Researcher: This site on the integron protein from Aurantiacibacter gangjinensis mixes acidic side chains with hydrophobic residues on strands. How does a nanobody cover the greasy parts while giving the charges suitable partners?

The target is: MLVAPGVAAHDPADAQPVMIGLDGPNLDACGGYGEVDPLDPDGDNFLAVRAAPTTRSSIMDRIHTGQGLLFCDVDGDWVGVVYRGEGQDDWDCGTNINLPEPREYHGPCRHGWVHGDYVTLLIG

The starting nanobody is: EVQLVESGGGLVQAGGSLRLSCAASGFSISGKKSTWYRQAPGKEREWVAAIRSGGSTKYADSVKGRFTISRDNSKNTVYLQMNSLKPEDTAVYYCNVFFLSSSRRITNYWGQGTQVTVSS

Predicted structure:
């Protein structure tokens, strides 16, 4: 039995991977592009990106008004997103490909779950 | 057939009011996030106001206190009440309805827009 390097010791129940390729093998692996709505500057002033589609899961990232997001997955009221992190201006997230079947996202970009009330789908 | 149809635009003098309507057919707007956007000539599209699935609202700073978004489920219509209009509010206004279905699908509808022109 071996512990994999760089893997958290626990919390498999706290995470749900974002799936890509759900729109079928003849379409891009993430079909939508949108962004975070304006947020309250006097409130939290961020949108939490969660490990799973629930407010009870860990916050993996805090993103702000206007952050661009690829819309890849859905669970309940939550959108599974893939997006460029800070400093990734030119990076391809690896989602402009056709997949023969859906799979978990393991590419170079950030990913996680955001509540759909705080985002708008602009394309797709 | 699914449609969103905006109406209520027109020419109005600065300081005046208009009410925009976004009438939905082919689906229910109840409990669904709805957003108004606008686009003026030569400018990027601007987020204006949203009413969230549970009924909470949010406004762009440029319209806060002057515009009110609302939803009338019995008429299957989203409204934007625009008061104290300024020339800077001149734009085509677009309605968006967005919701997530139980079949793991995103549903996202846009209207064709309605022109608002505010004269000084």
């Amino acid at each position: 039995m071996l512990v994999a390097p760089g893997v958290a010791a626990h919390d498999p129940a706290d995470a749900q991977p974002v799936m890509i390729g759900l729109d079928g093998p003849n379409l891009d692996a993430c079909g939508g592009y949108g962004e975070v709505d304006p947020l309250d500057p006097d409130g939290d002033n961020f949108l939490a990106v969660r490990a799973a589609p629930t407010t009870r899961s860990s916050i993996m990232d805090r993103i702000h008004t206007g952050q661009g997001l690829l819309f890849c997955d859905v669970d309940g009221d939550w959108v599974g997103v893939v997006y460029r992190g800070e400093g990734q201006d030119d990076w391809d997230c690896g989602t402009n490909i056709n997949l023969p079947e859906p799979r978990e996202y393991h590419g170079p970009c950030r990913h996680g779950w955001v509540h759909g009330d705080y985002v708008t789908l602009l394309i797709g | 057939e699914v449609q969103l149809v905006e109406s209520g635009g027109g020419l109005v003098q600065a300081g005046g009011s208009l009410r925009l309507s976004c009438a939905a057919s082919g689906f229910s707007i109840s409990g669904k996030k709805s957003t108004w956007y606008r686009q003026a000539p030569g400018k990027e599209r601007e987020w204006v106001a949203a009413i969230r699935s549970g009924g909470s609202t949010k406004y762009a700073d440029s319209v806060k206190g002057r515009f009110t978004i609302s939803r009338d489920n019995s008429k299957n219509t989203v409204y934007l009440q625009m008061n104290s209009l300024k020339p800077e509010d001149t734009a085509v206004y677009y309605c968006n309805v967005f919701f997530l279905s139980s079949s793991r699908r995103i549903t996202n509808y846009w209207g064709q827009g309605t022109q608002v022109t505010v004269s000084s």

Modeller: We can compare each step with the reference, the best design so far. All structures and binding outcomes here are predictions, with no measurements behind them. Numbering is sequential along each chain, not an antibody scheme.

Researcher: What does K33R do in CDR1?

Modeller: Binder Lys33 forms a salt bridge with target Asp37 and hydrogen-bonds to Thr120 and the backbones of Asp117 and Val119. Arginine is predicted to weaken binding greatly. No reliable pose emerges, but since the charge is preserved, the broader guanidinium group probably fits this polar cluster poorly.

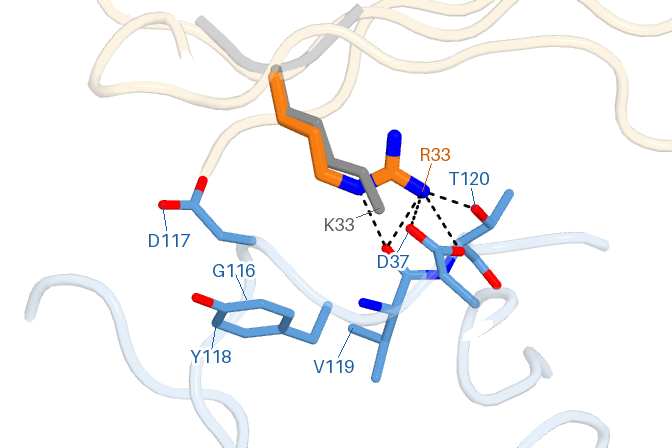
K33R near target Asp37, Asp117, Val119 and Thr120, with the old side chain gray, the new one orange and target residues blue. Each close-up shows one of several predicted models, with close polar atoms joined by dashes; the text follows the consensus of the predictions, so the two can differ.

Researcher: And S53D together with L100Y?

Modeller: Ser53 in CDR2 hydrogen-bonds to target Asp117, while Leu100 in CDR3 rests against target Val74, Asp77, Trp78 and Val79. Computed binding goes down sharply, leaving no trustworthy placement. Repulsion between aspartates or crowding by tyrosine could be responsible; this step cannot separate them.

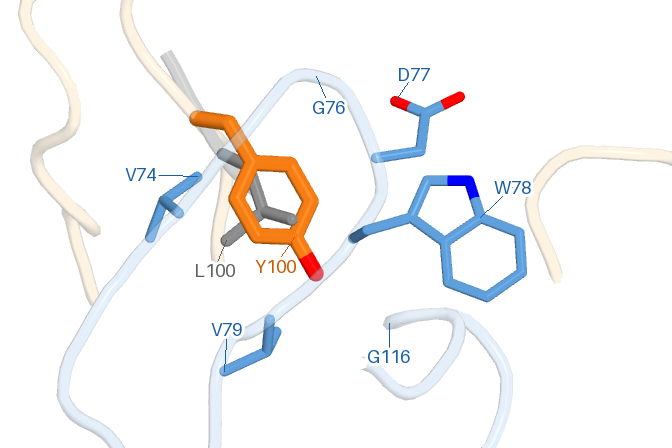
L100Y beside target Val74, Asp77, Trp78 and Val79.

Researcher: What about R104K in CDR3?

Modeller: Binder Arg104 pairs with target Asp73 and touches Leu22 and Val74. Computed binding holds about level, so the reference stays. Lysine keeps the salt bridge and hydrogen-bonds to the Val74 backbone, suggesting that either positive side chain serves.

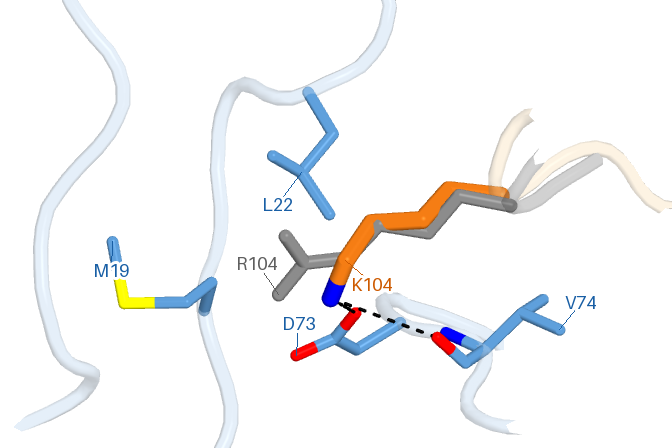
R104K with target Leu22, Asp73 and Val74.

Researcher: How does S53M fare?

Modeller: Binder Ser53 hydrogen-bonds to target Asp117 through both side chain and backbone. The mutation leaves predicted binding essentially unchanged. Methionine keeps the backbone bond and lies against target Asp77, His115, Gly116 and Asp117, while binder Leu100 loses touch with target Trp78. The added packing may offset the lost hydroxyl.

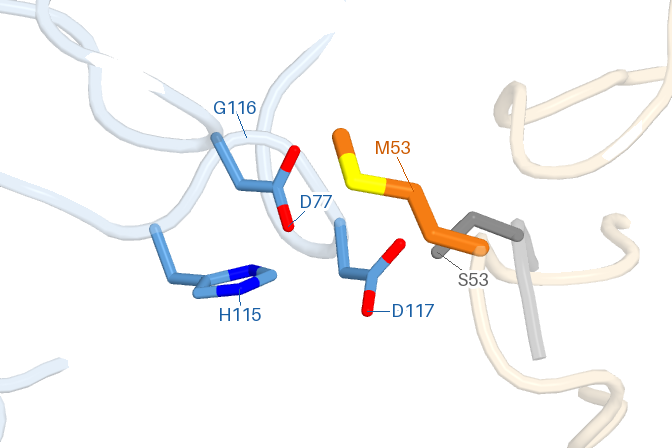
S53M alongside target Asp77, His115, Gly116 and Asp117.

Researcher: Suppose S53Y comes with R104I.

Modeller: That replaces the serine bonded to target Asp117 and the arginine paired with target Asp73. Together they are predicted to weaken binding severely, and no dependable complex forms. An oversized ring, a missing salt bridge or both might explain it.

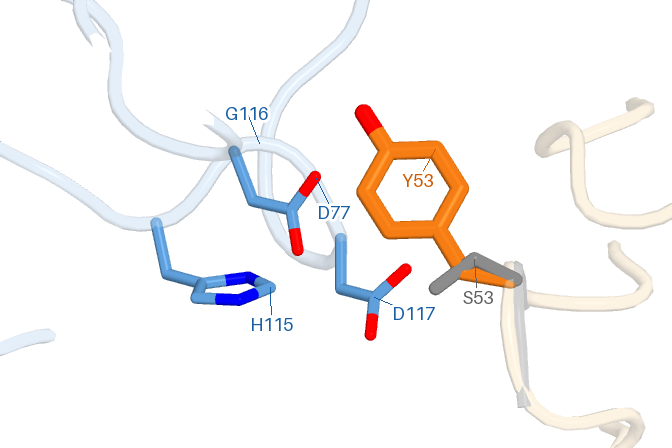
S53Y near target Asp77, His115 and Asp117.

Researcher: What happens with R52Y in CDR2?

Modeller: Binder Arg52 lies against target Asp117 and Tyr118. With tyrosine, computed binding goes far down. The pose is too uncertain to read, though a flexible cation plausibly suits this acidic loop better than a rigid, neutral ring.

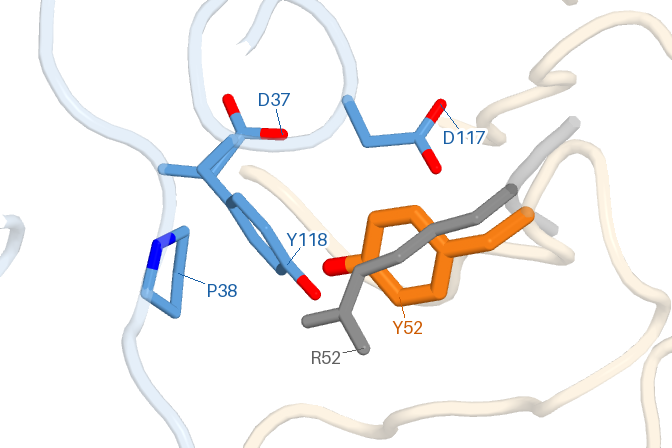
R52Y with target Asp37, Pro38, Asp117 and Tyr118.

Researcher: And adding a hydroxyl in CDR3, with F98Y?

Modeller: Binder Phe98 contacts target Phe71, Gly116 and Leu121. Predicted binding hardly moves. Tyrosine instead hydrogen-bonds to the target backbone at Gly116 and Val119. Elsewhere, binder Arg105 gains a salt bridge to target Asp23, and binder Arg104 leaves target Leu22. The gains and losses seem to cancel.

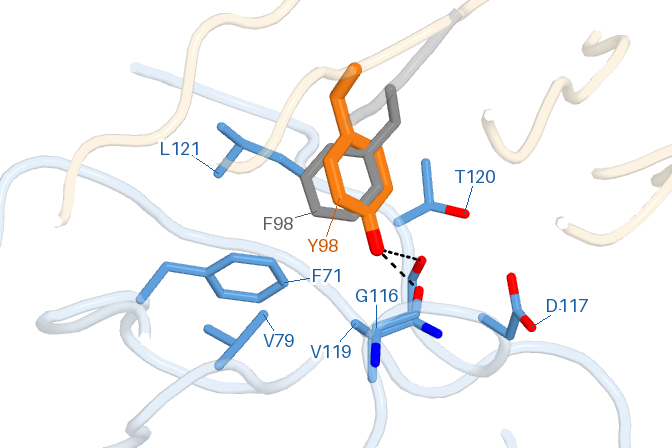
F98Y among target Phe71, Gly116, Val119 and Leu121.

Researcher: What if F98S removes the ring?

Modeller: Replacing the phenylalanine that meets target Phe71, Gly116 and Leu121 with serine is predicted to weaken binding. Serine makes no lasting contact, although binder Ile106 picks up target Val79 and Leu121. The hydrophobic patch is probably left underfilled.

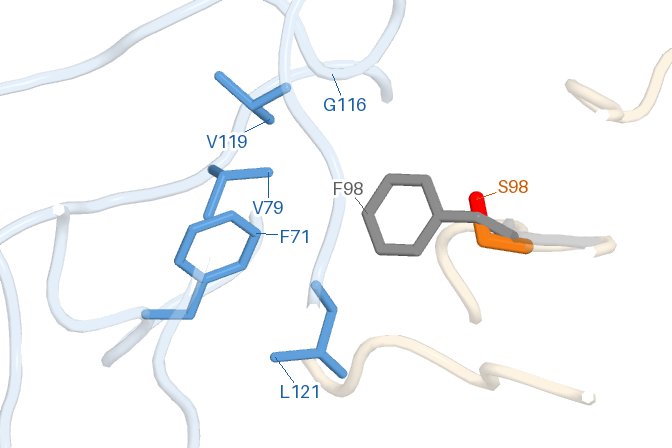
F98S near target Phe71, Val79 and Leu121.

Researcher: How about R105K, also in CDR3?

Modeller: In the reference, binder Arg105 only grazes target Val74. Computed binding stays much the same. Lysine grazes it too, so there is apparently little to disturb.

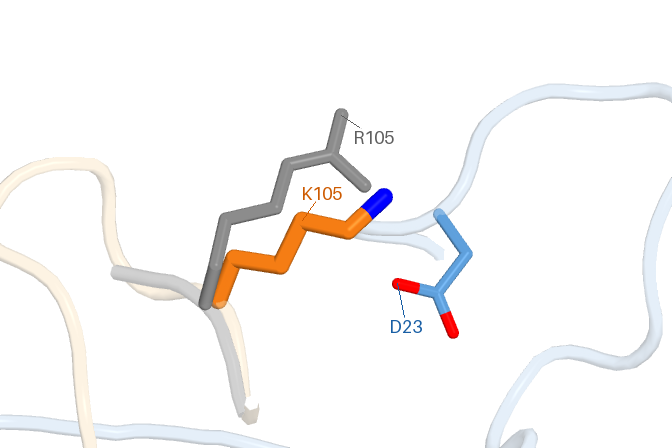
R105K and target Asp23.

Researcher: What does K58M do in CDR2?

Modeller: Binder Lys58 leans on target Pro38 and Leu39. No appreciable change in binding is predicted, so the starting design remains the reference. Methionine touches target Leu39 and Asp40, suggesting that a long side chain serves here with or without a charge.

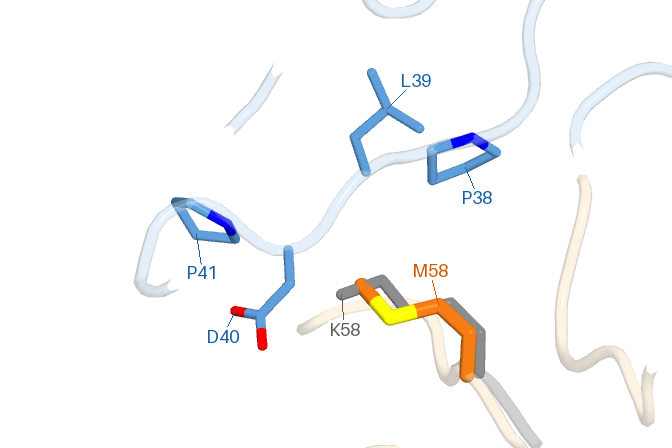
K58M beside target Pro38, Leu39 and Asp40.

Researcher: And S53T combined with F98L?

Modeller: Binder Ser53 bonds to target Asp117, and binder Phe98 covers target Phe71, Gly116 and Leu121. The pair is predicted to strengthen binding, and both mutations enter the reference. Threonine keeps both hydrogen bonds and adds packing against Asp117. Leucine contacts only Gly116, and binder Leu100 loses target Trp78. The extra methyl may help, or leucine may fit more easily, but neither mutation can take the credit alone.

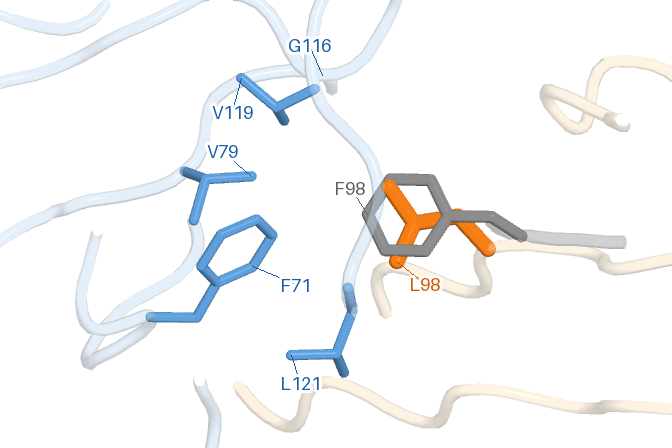
F98L with target Phe71, Gly116 and Leu121.

Researcher: From there, what about R52N with T53Y?

Modeller: Binder Arg52 touches target Asp117 and Tyr118, and binder Thr53 holds that same aspartate. Computed binding goes down steeply. Asparagine touches and hydrogen-bonds to Asp117 but misses Tyr118. The new tyrosine reaches target Asp77 and keeps only the backbone bond to Asp117. Losing the positive charge, threonine's grip or both likely outweighs the new contacts.

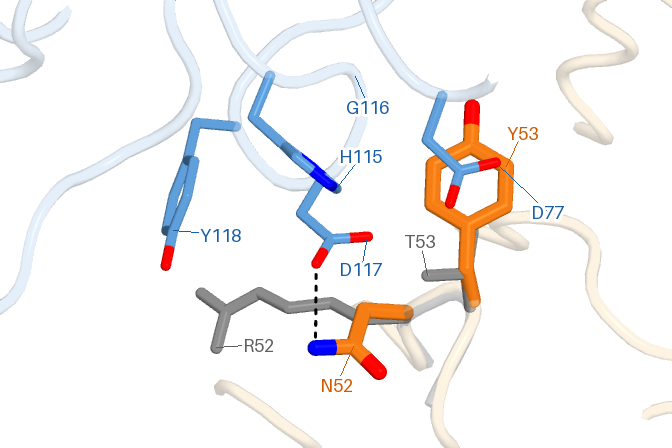
R52N and T53Y near target Asp77, Asp117 and Tyr118.

Researcher: And R52W with L98V?

Modeller: Binder Arg52 sits against target Asp117 and Tyr118, and binder Leu98 against target Gly116. This step is predicted to weaken binding drastically, with no credible pose. Losing arginine is a plausible cause, given R52Y, although the shorter valine may contribute.

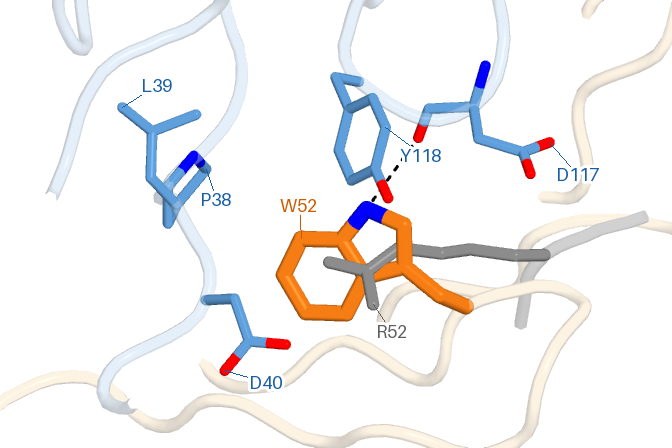
R52W beside target Pro38, Asp117 and Tyr118.

Researcher: Does the isomer swap L100I matter?

Modeller: Binder Leu100 now contacts target Val74, Asp77 and Val79. Computed binding goes down, so leucine stays. Isoleucine retains only Val74, although binder Ile106 gains target Val79 and binder Lys33 gains a bond to the target's Asp117 backbone. Branching closer to the main chain probably suits this surface less well.

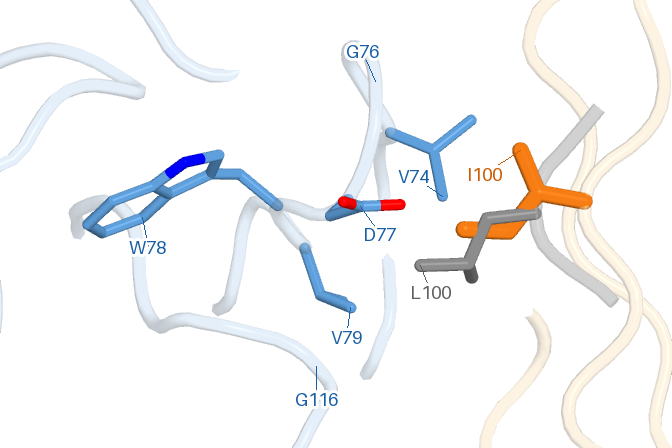
L100I with target Val74, Asp77 and Val79.

Researcher: What about N108A in CDR3?

Modeller: Binder Asn108 touches target Leu121 and hydrogen-bonds to its backbone. Computed binding goes up, and alanine joins the reference. It still touches Leu121, while binder Asn96 now bonds to that backbone. Binder Leu98 also reaches target Leu121, and binder Ile106 meets target Asp73. A smaller residue may let its neighbours settle against the strand.

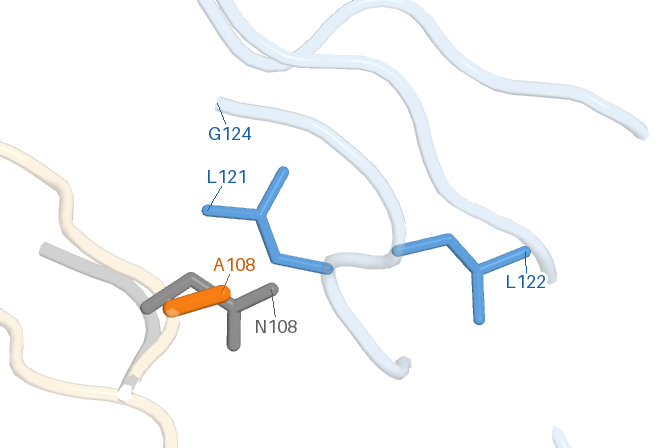
N108A near target Leu121, Leu122 and Gly124.

Researcher: And I106A in the same loop?

Modeller: Binder Ile106 contacts target Phe71, Asp73, Val74 and Leu121. Alanine is predicted to strengthen binding and is carried forward. It merely brushes target Phe71, Val74, Leu121 and Gly124, so its contacts do not explain the gain.

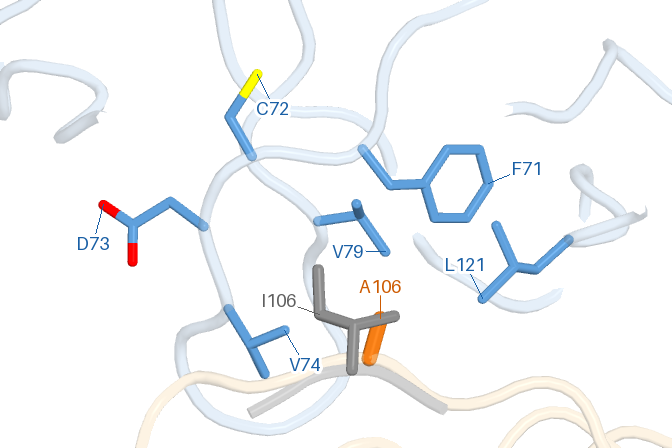
I106A among target Phe71, Asp73, Val74 and Leu121.

Researcher: Which design comes out best overall?

Modeller: The one carrying S53T, F98L, I106A and N108A, with a confidently modelled interface and computed binding far above the start.

Its sequence is: EVQLVESGGGLVQAGGSLRLSCAASGFSISGKKSTWYRQAPGKEREWVAAIRTGGSTKYADSVKGRFTISRDNSKNTVYLQMNSLKPEDTAVYYCNVLFLSSSRRATAYWGQGTQVTVSS

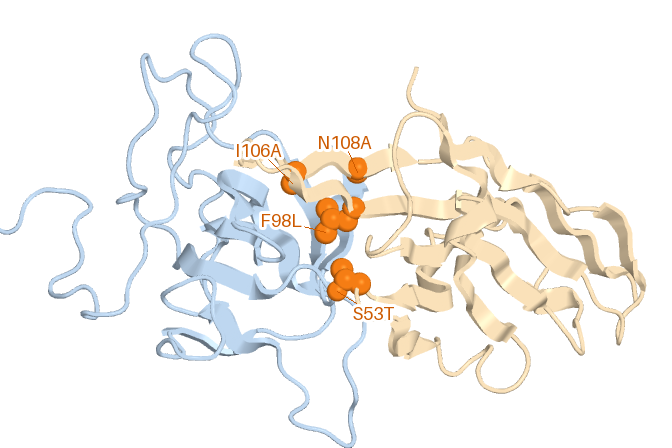
The whole final complex, with the target pale blue, the binder pale orange and side chains that differ from the start as orange spheres.

Researcher: So what does this target want from a binder?

Modeller: Around the target's acids, the predictions favor binder Lys33 at Asp37, binder Arg52 at Asp117 and Tyr118, and either arginine or lysine at binder position 104 facing Asp73. Binder position 53 accepts serine or methionine, with threonine favored in combination with Leu98.

On the hydrophobic surface, they favor binder Leu100 against target Val74 and Val79, leucine or an aromatic ring at binder position 98, and small alanines at 106 and 108. Binder positions 58 and 105 tolerate the similarly long replacements tried. Framework Tyr37, Trp47 and Trp110 also contact the target in the final model, though no mutation tests them.

The predictions argue against arginine at binder position 33, replacing Arg52, serine at 98 and isoleucine at 100. Aspartate or tyrosine at 53, valine at 98, tyrosine at 100 and isoleucine at 104 are suspect too, but each appears only alongside another mutation.